# Recognition of an archaeal AIR carboxylase family protein by a minibinder

The target is an AIR carboxylase family protein from a Euryarchaeota archaeon, possibly a single domain of it. Its site combines an exposed strand with neighbouring helices and loops. Every structure here is a prediction, and effects on binding are judged from computed interface scores, without measurement.

Target sequence: MDEILKNLLIVEPNIAAKTVVLRRQGYKINSHGTIGVIAAGTADISVAEEAAVAAEVMGCKVIKGYDVGVAGIHRLFSPLSHMVEAGVSAIVVAAGMDGALPSVVSGLVDVPIIGVPTSIGYGFGKDGIGAGVFAAMIVKKR

Starting binder, 66 residues: MSKFEKKAIKAIEKVIKVLKERNIDLEDISVFLVPLEETDDVIVGILTSDGVFKEFSIDLSELEDE

Predicted starting complex, target first:
């Protein structure tokens, strides 16, 4: 039992996401394209990191735009432009209020937007993982 | 070893035990994605060697000894 854990697996902790990824040594994840991940504020970063980790496990490259806030819409433009130029196939948006930022992003780009409300559920830190998996599945649908 | 890493190792050991009890072939698993939540009921992701992603609900309530 311990041999598999000690000698064959690479352990990748992510404190912000509160996740651990184990990969078999020598395993090569197939590349499936690129997604964007946006966090509105610092309180949303943990949920955004969950989505990023999940998408990376699925083989997606992730472009991150954190702390872009609805009240500071000008902070959104540069990360979003970068994501568009990189050719992302979907964008996950982690925000705490009534989905305002996902609606704004949806109005600015043509790719699917996956909104993850972060302020609603006590103890629901895993909603970002599901969003990241879903975004990666959109990429892989071809 | 940090407190986070110790918790992660205990959670992984529990996940492996549960997957063996469910007769899941651990040699077919290439990646584990293990959330470290305060709740005992977590959704764990696995990626099989053929690229299929699966999710399992696992009860971590037996993580007790420090």
């Amino acid at each position: 039992m311990d041999e598999i854990l000690k000698n064959l697996l690479i352990v990748e902790p992510n404190i912000a996401a509160k996740t651990v990824v184990l990969r078999r040594q020598g395993y090569k994840i197939n590349s499936h394209g690129t997604i964007g991940v946006i966090a509105a504020g610092t309180a949303d970063i943990s949920v955004a990191e969950e989505a990023a980790v999940a998408a990376e496990v699925m083989g997606c490259k992730v472009i991150k735009g954190y702390d872009v806030g609805v009240a500071g819409i000008h902070r959104l433009f540069s990360p979003l432009s970068h994501m568009v130029e990189a050719g992302v196939s979907a964008i996950v948006v982690a925000a705490g209020m009534d989905g305002a930022l996902p609606s704004v992003v949806s109005g600015l780009v043509d790719v699917p937007i996956i909104g993850v409300p972060t302020s609603i559920g006590y103890g629901f830190g895993k909603d970002g993982i599901g969003a990241g998996v879903f975004a990666a599945m959109i990429v892989k649908k071809r | 070893m940090s407190k986070f890493e110790k918790k992660a190792i205990k959670a992984i050991e529990k996940v492996i035990k549960v997957l063996k009890e469910r007769n899941i072939d651990l040699e077919d698993i290439s990646v584990f994605l293990v959330p470290l939540e305060e709740t005992d009921d977590v959704i764990v992701g696995i990626l099989t060697s053929d690229g299929v992603f699966k999710e399992f609900s696992i009860d971590l309530s037996e993580l007790e000894d420090e």

The binder's first strand pairs with the target's exposed strand: binder Ser30, Phe32, Val34 and Leu36 form backbone hydrogen bonds with target Arg24, Leu22, Val20 and Lys18, respectively. The binder's first helix lies over one face of this pairing, while its Val31 and Leu33 pack on the other. Each variant is made from, and compared with, the best design so far, called the baseline.

## 1. V34Q

With V34Q, predicted binding is essentially unchanged. Binder Val34, in the loop after the first strand, pairs its backbone with target Val20. The binder repositions, and Gln34 instead hydrogen-bonds to target Glu50 and rests against target Phe124. These gains may offset the lost backbone bonds, including those to target Arg24. The change is not kept.

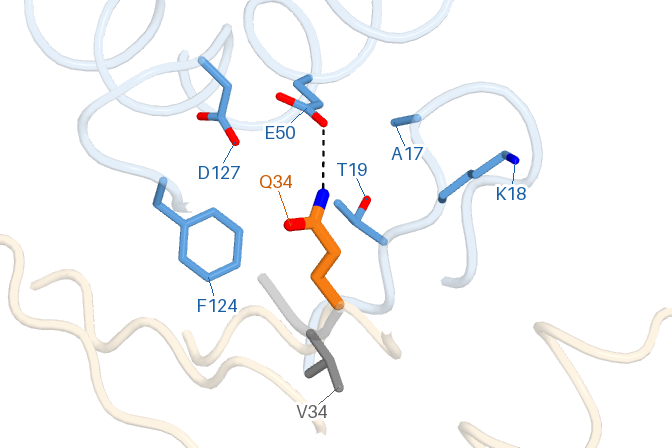
V34Q near target Glu50 and Phe124, with the old binder laid onto the new pose; the old side chain is gray, the new one orange and target residues blue. Each close-up shows one of several predicted models, with close polar atoms joined by dashes; the text counts only contacts that most of the models share.

## 2. E37D

E37D leaves predicted binding about the same. Binder loop residue Glu37 lies near the like charge of target Glu50, whereas the shorter Asp37 only grazes target Gly125 and Lys126. Any relief from repulsion appears small, or is cancelled as binder Leu36 leaves target Val20. The baseline stands.

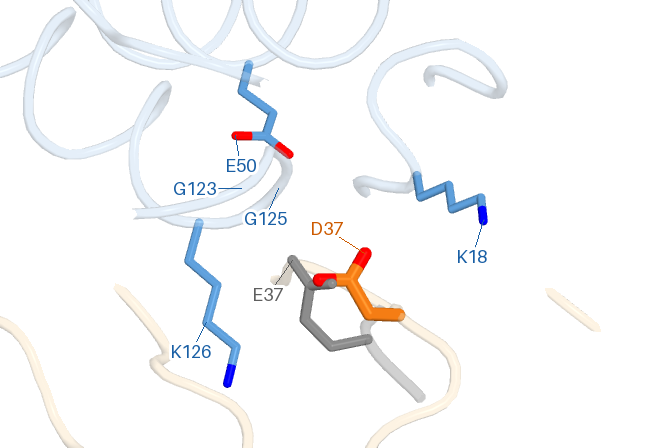
E37D beside target Glu50, Gly125 and Lys126.

## 3. I29H and P35E

Predicted binding is effectively unchanged by I29H with P35E. At the start of the binder's first strand, His29 lacks the backbone bond that Ile29 makes to target Arg24. In the following loop, Glu35 sits more closely on target Thr19 than proline does, but brings a negative charge near target Glu50. Gains and losses may balance, and neither change is retained.

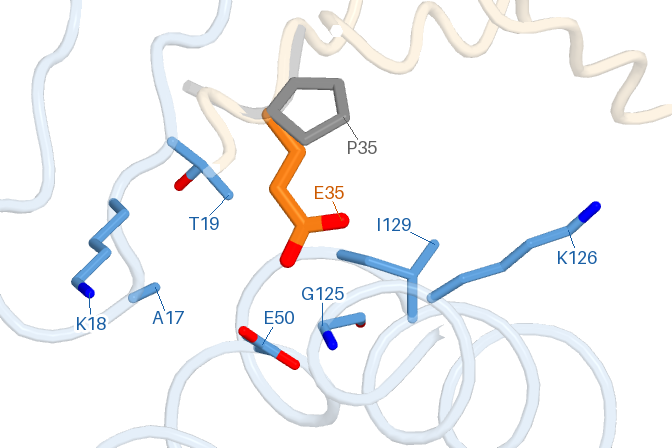
P35E with target Lys18, Thr19 and Glu50.

## 4. I12S and D28E

Predicted affinity rises with I12S and D28E. In the binder's helix, Ser12 touches target Leu22 just as Ile12 does, while loop position 28 has no lasting target contact with either acid. New packing appears nearby: binder Ala8 on target Pro13, binder Phe32 on target Leu9, and binder Val34 on target Val20. The smaller serine may let the helix settle, although neither change is tested alone. Both enter the baseline.

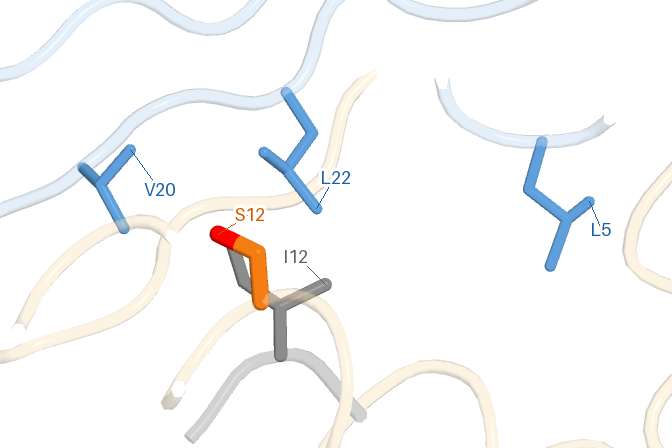
I12S among target Leu5, Val20 and Leu22.

## 5. G51A

The G51A variant is inferior by the score. Gly51, in the binder's third strand, only brushes target Lys140 in the baseline, and Ala51 makes a backbone hydrogen bond to it. The contacts do not explain the decline, though alanine may suit the local backbone less well than the flexible glycine.

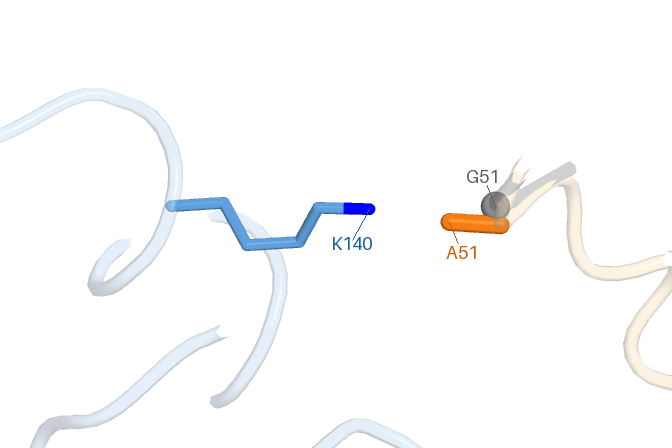
G51A next to target Lys140.

## 6. E13D and S30V

Together, E13D and S30V reduce predicted binding. Asp13 in the binder's helix preserves the salt bridge that Glu13 makes to target Lys6. In the strand, however, binder Val30 pairs with target Leu22, whereas Ser30 pairs with target Arg24. The binder has slid, and its Ala8 and Ser12 lose target Val20 and Leu22. That loss may be the cost, but it cannot be assigned to either change.

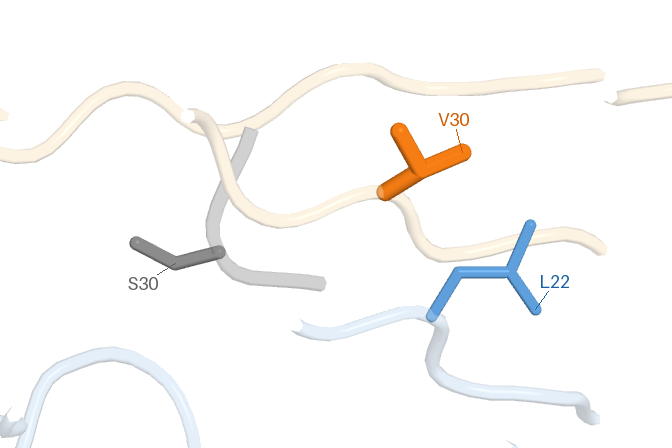
S30V at target Leu22, with the old binder laid onto the new pose.

## 7. V44N

Predicted affinity falls with V44N. Position 44, in the binder's second strand, has no consistent target contact before or after. Asparagine favors strands less than valine and is costly to bury, so the effect may pass through the binder's own fold. At the interface, binder Phe32 loses target Leu9, although binder Val31 and Leu33 each gain packing.

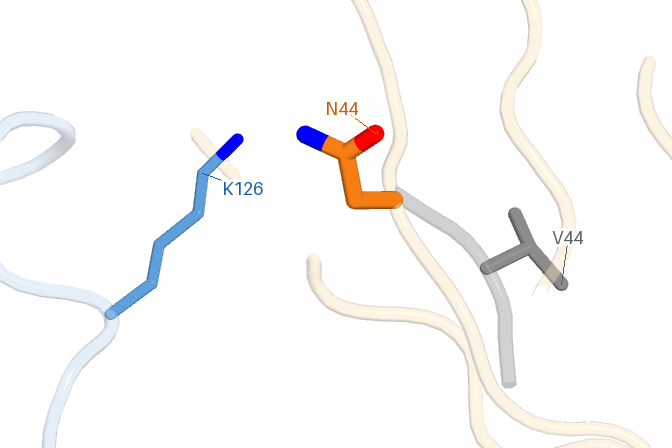
V44N with target Lys126.

## 8. E27P

After E27P, predicted binding is roughly unchanged. Glutamate and proline at this binder loop position both merely skim target Arg24. The pose nevertheless moves: binder Ile29 and Ser30 give up their backbone bonds to Arg24, while the binder's helix gains packing on target Glu3 and Ile4. The exchange appears even, and the baseline keeps Glu27.

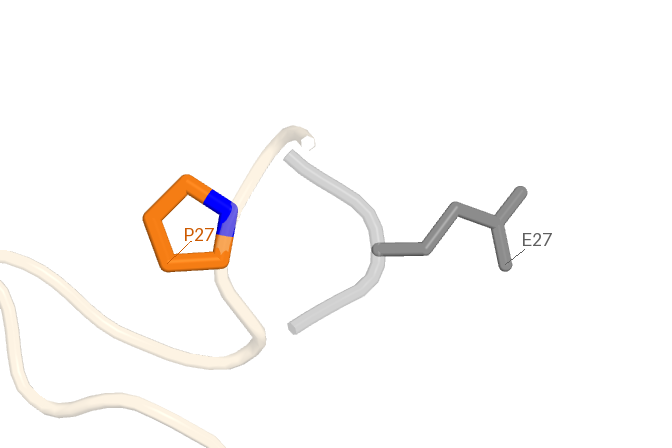
E27P with the old binder laid onto the new pose, and no target residue near enough to draw.

## 9. L36H

L36H sharply reduces predicted binding. Binder loop residue Leu36 pairs its backbone with target Lys18 and lies against target Lys18, Thr19 and Val20. The histidine variant has no reliable pose, so its contacts cannot be read. A polar, rigid ring plausibly fits this largely nonpolar surface less well than leucine.

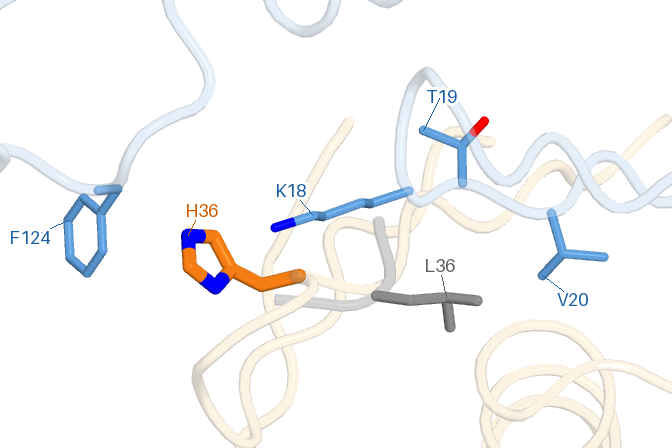
L36H near target Lys18, Thr19 and Val20, with the variant laid onto the earlier design's pose.

## 10. V31L

V31L is inferior to the baseline by the score. Val31, in the binder's first strand, packs against target Tyr27 and Val57; Leu31 retains only Val57. Both side chains are hydrophobic, which suggests that shape matters here, with valine's compact branch fitting better.

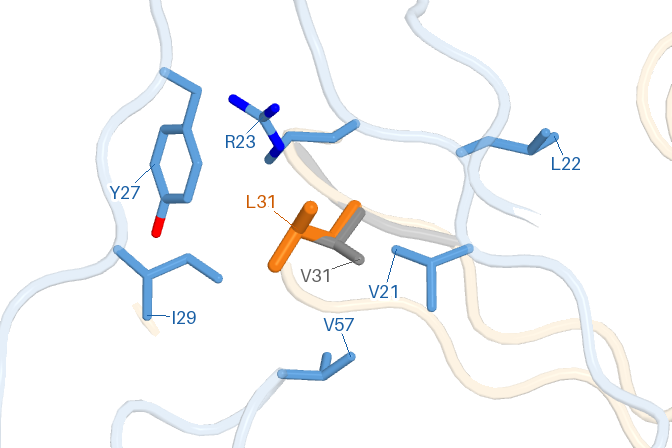
V31L with target Tyr27 and Val57.

## 11. V31I and D41E

With V31I and D41E, predicted affinity falls steeply. Binder Ile31 leaves valine's partners, target Tyr27 and Val57, to pair with and pack on target Leu22, implying a slip of one residue along the strand. Position 41, in the binder's second strand, stays clear of the target. As with leucine, extra bulk at 31 may be unwelcome, though D41E could contribute.

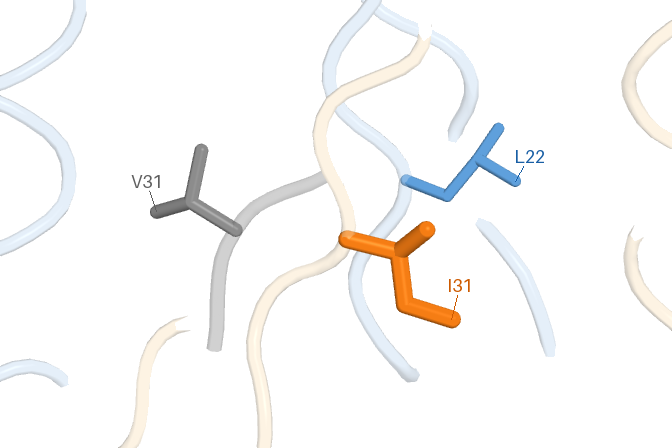
V31I at target Leu22, with the old binder laid onto the new pose.

## 12. K20F and V34Q

Combining K20F with V34Q greatly reduces predicted binding. Binder helix position 20 holds no stable target contact as either residue. Binder Gln34 again trades target Val20 for target Glu50 and Phe124, and the pose shifts, taking binder Phe4 and Ala8 off target Pro13. V34Q alone is neutral in the starting design, so the loss could reflect K20F, the different baseline, or their combination.

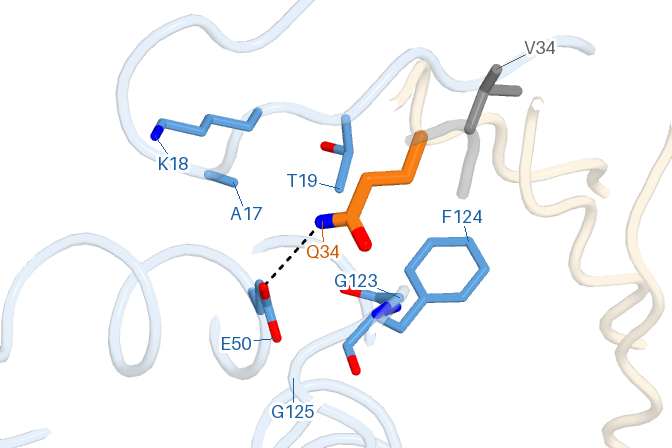
V34Q near target Glu50 and Phe124, with the old binder laid onto the new pose.

## 13. F4I and V34R

The variant carrying F4I and V34R is far inferior by the score. In the binder's helix, Phe4 covers target Pro13, Asn14, Ile15 and Lys18, and Ile4 holds none of them. In the shifted pose, binder Arg34 abandons target Val20 for a salt bridge to target Glu50 and a hydrogen bond to the backbone of target Ala17. These polar bonds apparently fail to repay the losses, though the two changes cannot be separated.

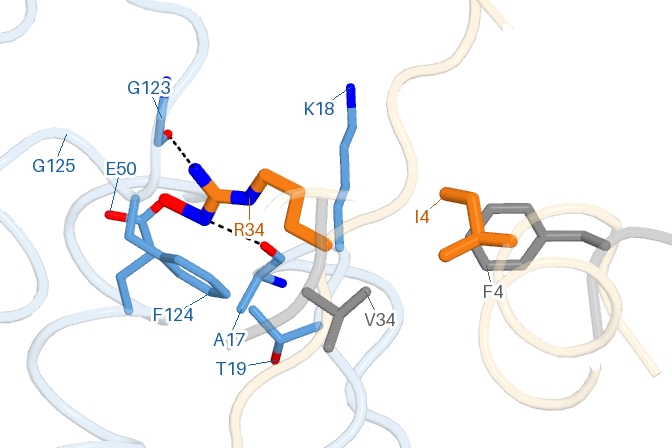
V34R and F4I with target Ala17, Lys18 and Glu50, the old binder laid onto the new pose.

## 14. E27Y

Predicted affinity falls markedly with E27Y. Binder Tyr27 packs against target Arg24, which glutamate hardly reaches. But the binder moves, its Ala8 and Ser12 leave target Val20 and Leu22, and its Ile29 loses a backbone bond to Arg24. Since proline here also moves the binder without penalty, the cost probably lies in this particular rearrangement.

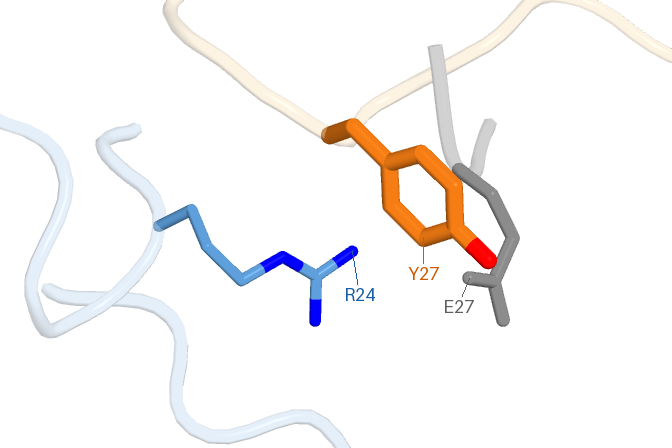
E27Y beside target Arg24.

## 15. V34W

V34W brings a large fall in predicted affinity. Binder Val34 both pairs with and packs on target Val20, but with tryptophan no dependable pose emerges. The broad indole may be too large for that spot and less able than glutamine to find polar partners elsewhere.

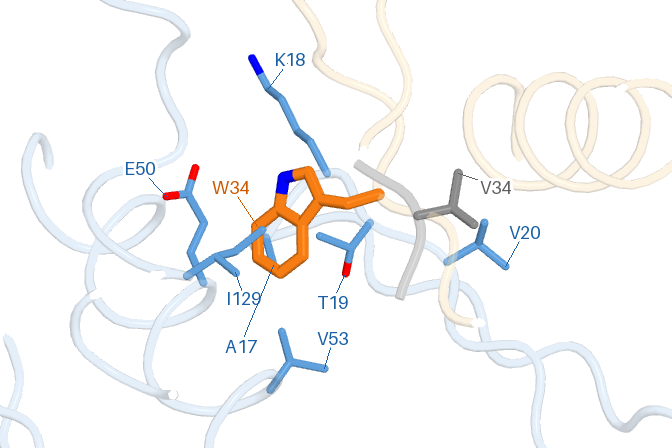
V34W near target Thr19, Val20 and Glu50, with the variant laid onto the earlier design's pose.

## 16. F53Y

Predicted binding is much reduced by F53Y. Phe53, in the binder's third strand, rests on target Met58 and Val133. Tyr53 keeps Val133 but exchanges Met58 for target Ile129, and the displaced binder loses backbone bonds to target Arg24. The added hydroxyl is probably hard to accommodate on this hydrophobic patch.

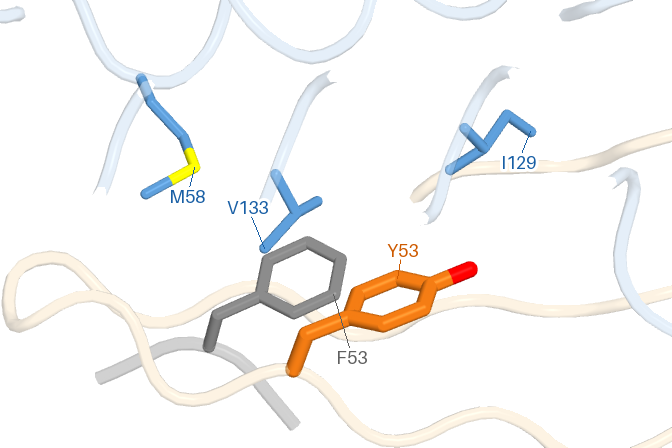
F53Y among target Met58, Ile129 and Val133.

## 17. S30V and F32L

S30V with F32L is inferior by the score. Binder Ser30 and Phe32 pair with target Arg24 and Leu22, but their replacements slip by one residue. Binder Val30 takes the pocket at target Tyr27 and Val57, while binder Leu32 meets target Thr19, Ala54 and Ile129. Losing the aromatic cover of target Leu9 and Leu22 may contribute, although neither change is isolated.

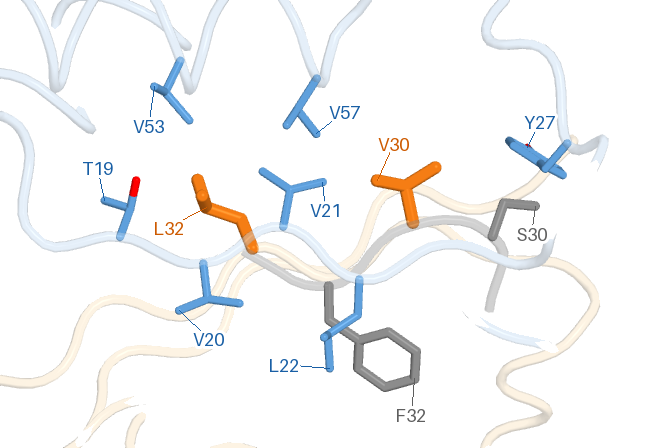
F32L and S30V with target Thr19, Leu22, Tyr27 and Val57.

## 18. S12M

Predicted affinity falls substantially with S12M. From the binder's helix, Met12 keeps serine's contact with target Leu22 and adds target Leu5. However, binder Phe32 loses its packing on target Leu9 and Leu22, and binder Ala8 leaves target Pro13. The long side chain seems to crowd out its neighbours, consistent with the earlier gain when serine replaces isoleucine.

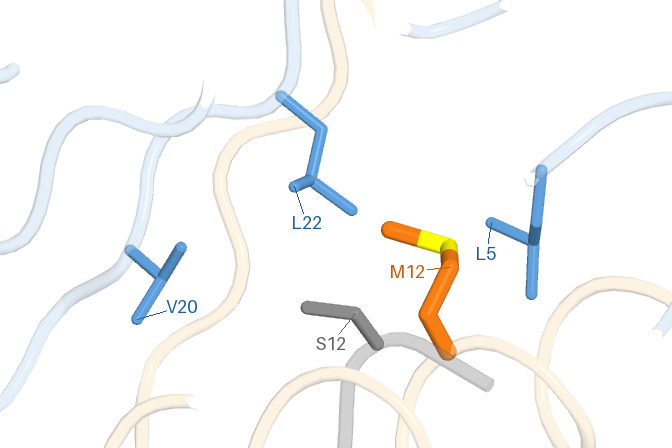
S12M among target Leu5, Val20 and Leu22.

## 19. L33Q

L33Q improves predicted binding. Leu33, in the binder's first strand, packs on target Thr19, Val53, Ala54 and Ile129. Gln33 instead hydrogen-bonds to target Glu50 and the backbone of target Lys126, and the strand advances by two residues. Binder Val31 now covers target Thr19 and Ile129, binder Ile29 meets target Tyr27 and Val57, and the binder's helix gains contacts at the target's amino terminus. The benefit probably comes from adding polar bonds while other residues refill the hydrophobic sites. The change is kept.

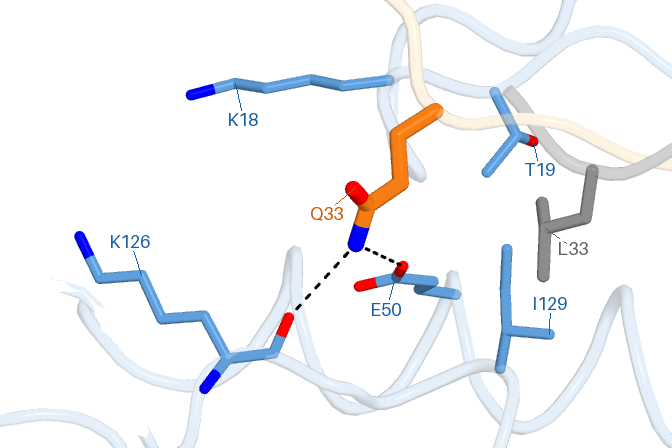
L33Q with target Thr19, Glu50, Lys126 and Ile129, the old binder laid onto the new pose.

## What the target asks of a binder

The best design carries I12S, D28E and L33Q, and is far superior to the start by the score, with a confidently predicted interface.

Final binder: MSKFEKKAIKASEKVIKVLKERNIDLEEISVFQVPLEETDDVIVGILTSDGVFKEFSIDLSELEDE

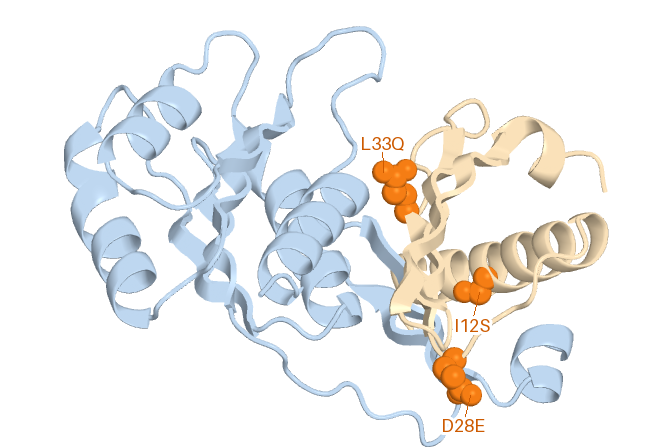
The final complex, with the target pale blue, the binder pale orange and side chains that differ from the start as orange spheres.

The predictions favor a binder that pairs along the target's exposed strand. In the final arrangement, binder Glu28, Ser30, Phe32 and Val34 bond through their backbones to target Arg24, Leu22, Val20 and Lys18, and Glu28 adds a salt bridge to Arg24. On one face, branched hydrophobic residues at binder positions 29 and 31 cover target Val21, Val57 and Ile129, while glutamine at 33 reaches target Glu50. Binder Phe53 supplies a nonpolar ring for target Met58 and Val133.

On the other face, the models favor an aromatic ring at binder position 4 against target Pro13 to Lys18, a small residue at 12 near target Leu22, and leucine at 36 against target Lys18. Binder Glu13 bonds to the backbone of the target's first residues, and binder Lys20 pairs with target Glu3.

The changes to avoid, all tested before the strand's final shift, are added bulk at binder positions 12 and 31, tryptophan at 34, tyrosine at 27 or 53, histidine at 36, asparagine at 44 and alanine at 51. A new contact tends to help predicted binding only when the surrounding packing survives or is replaced.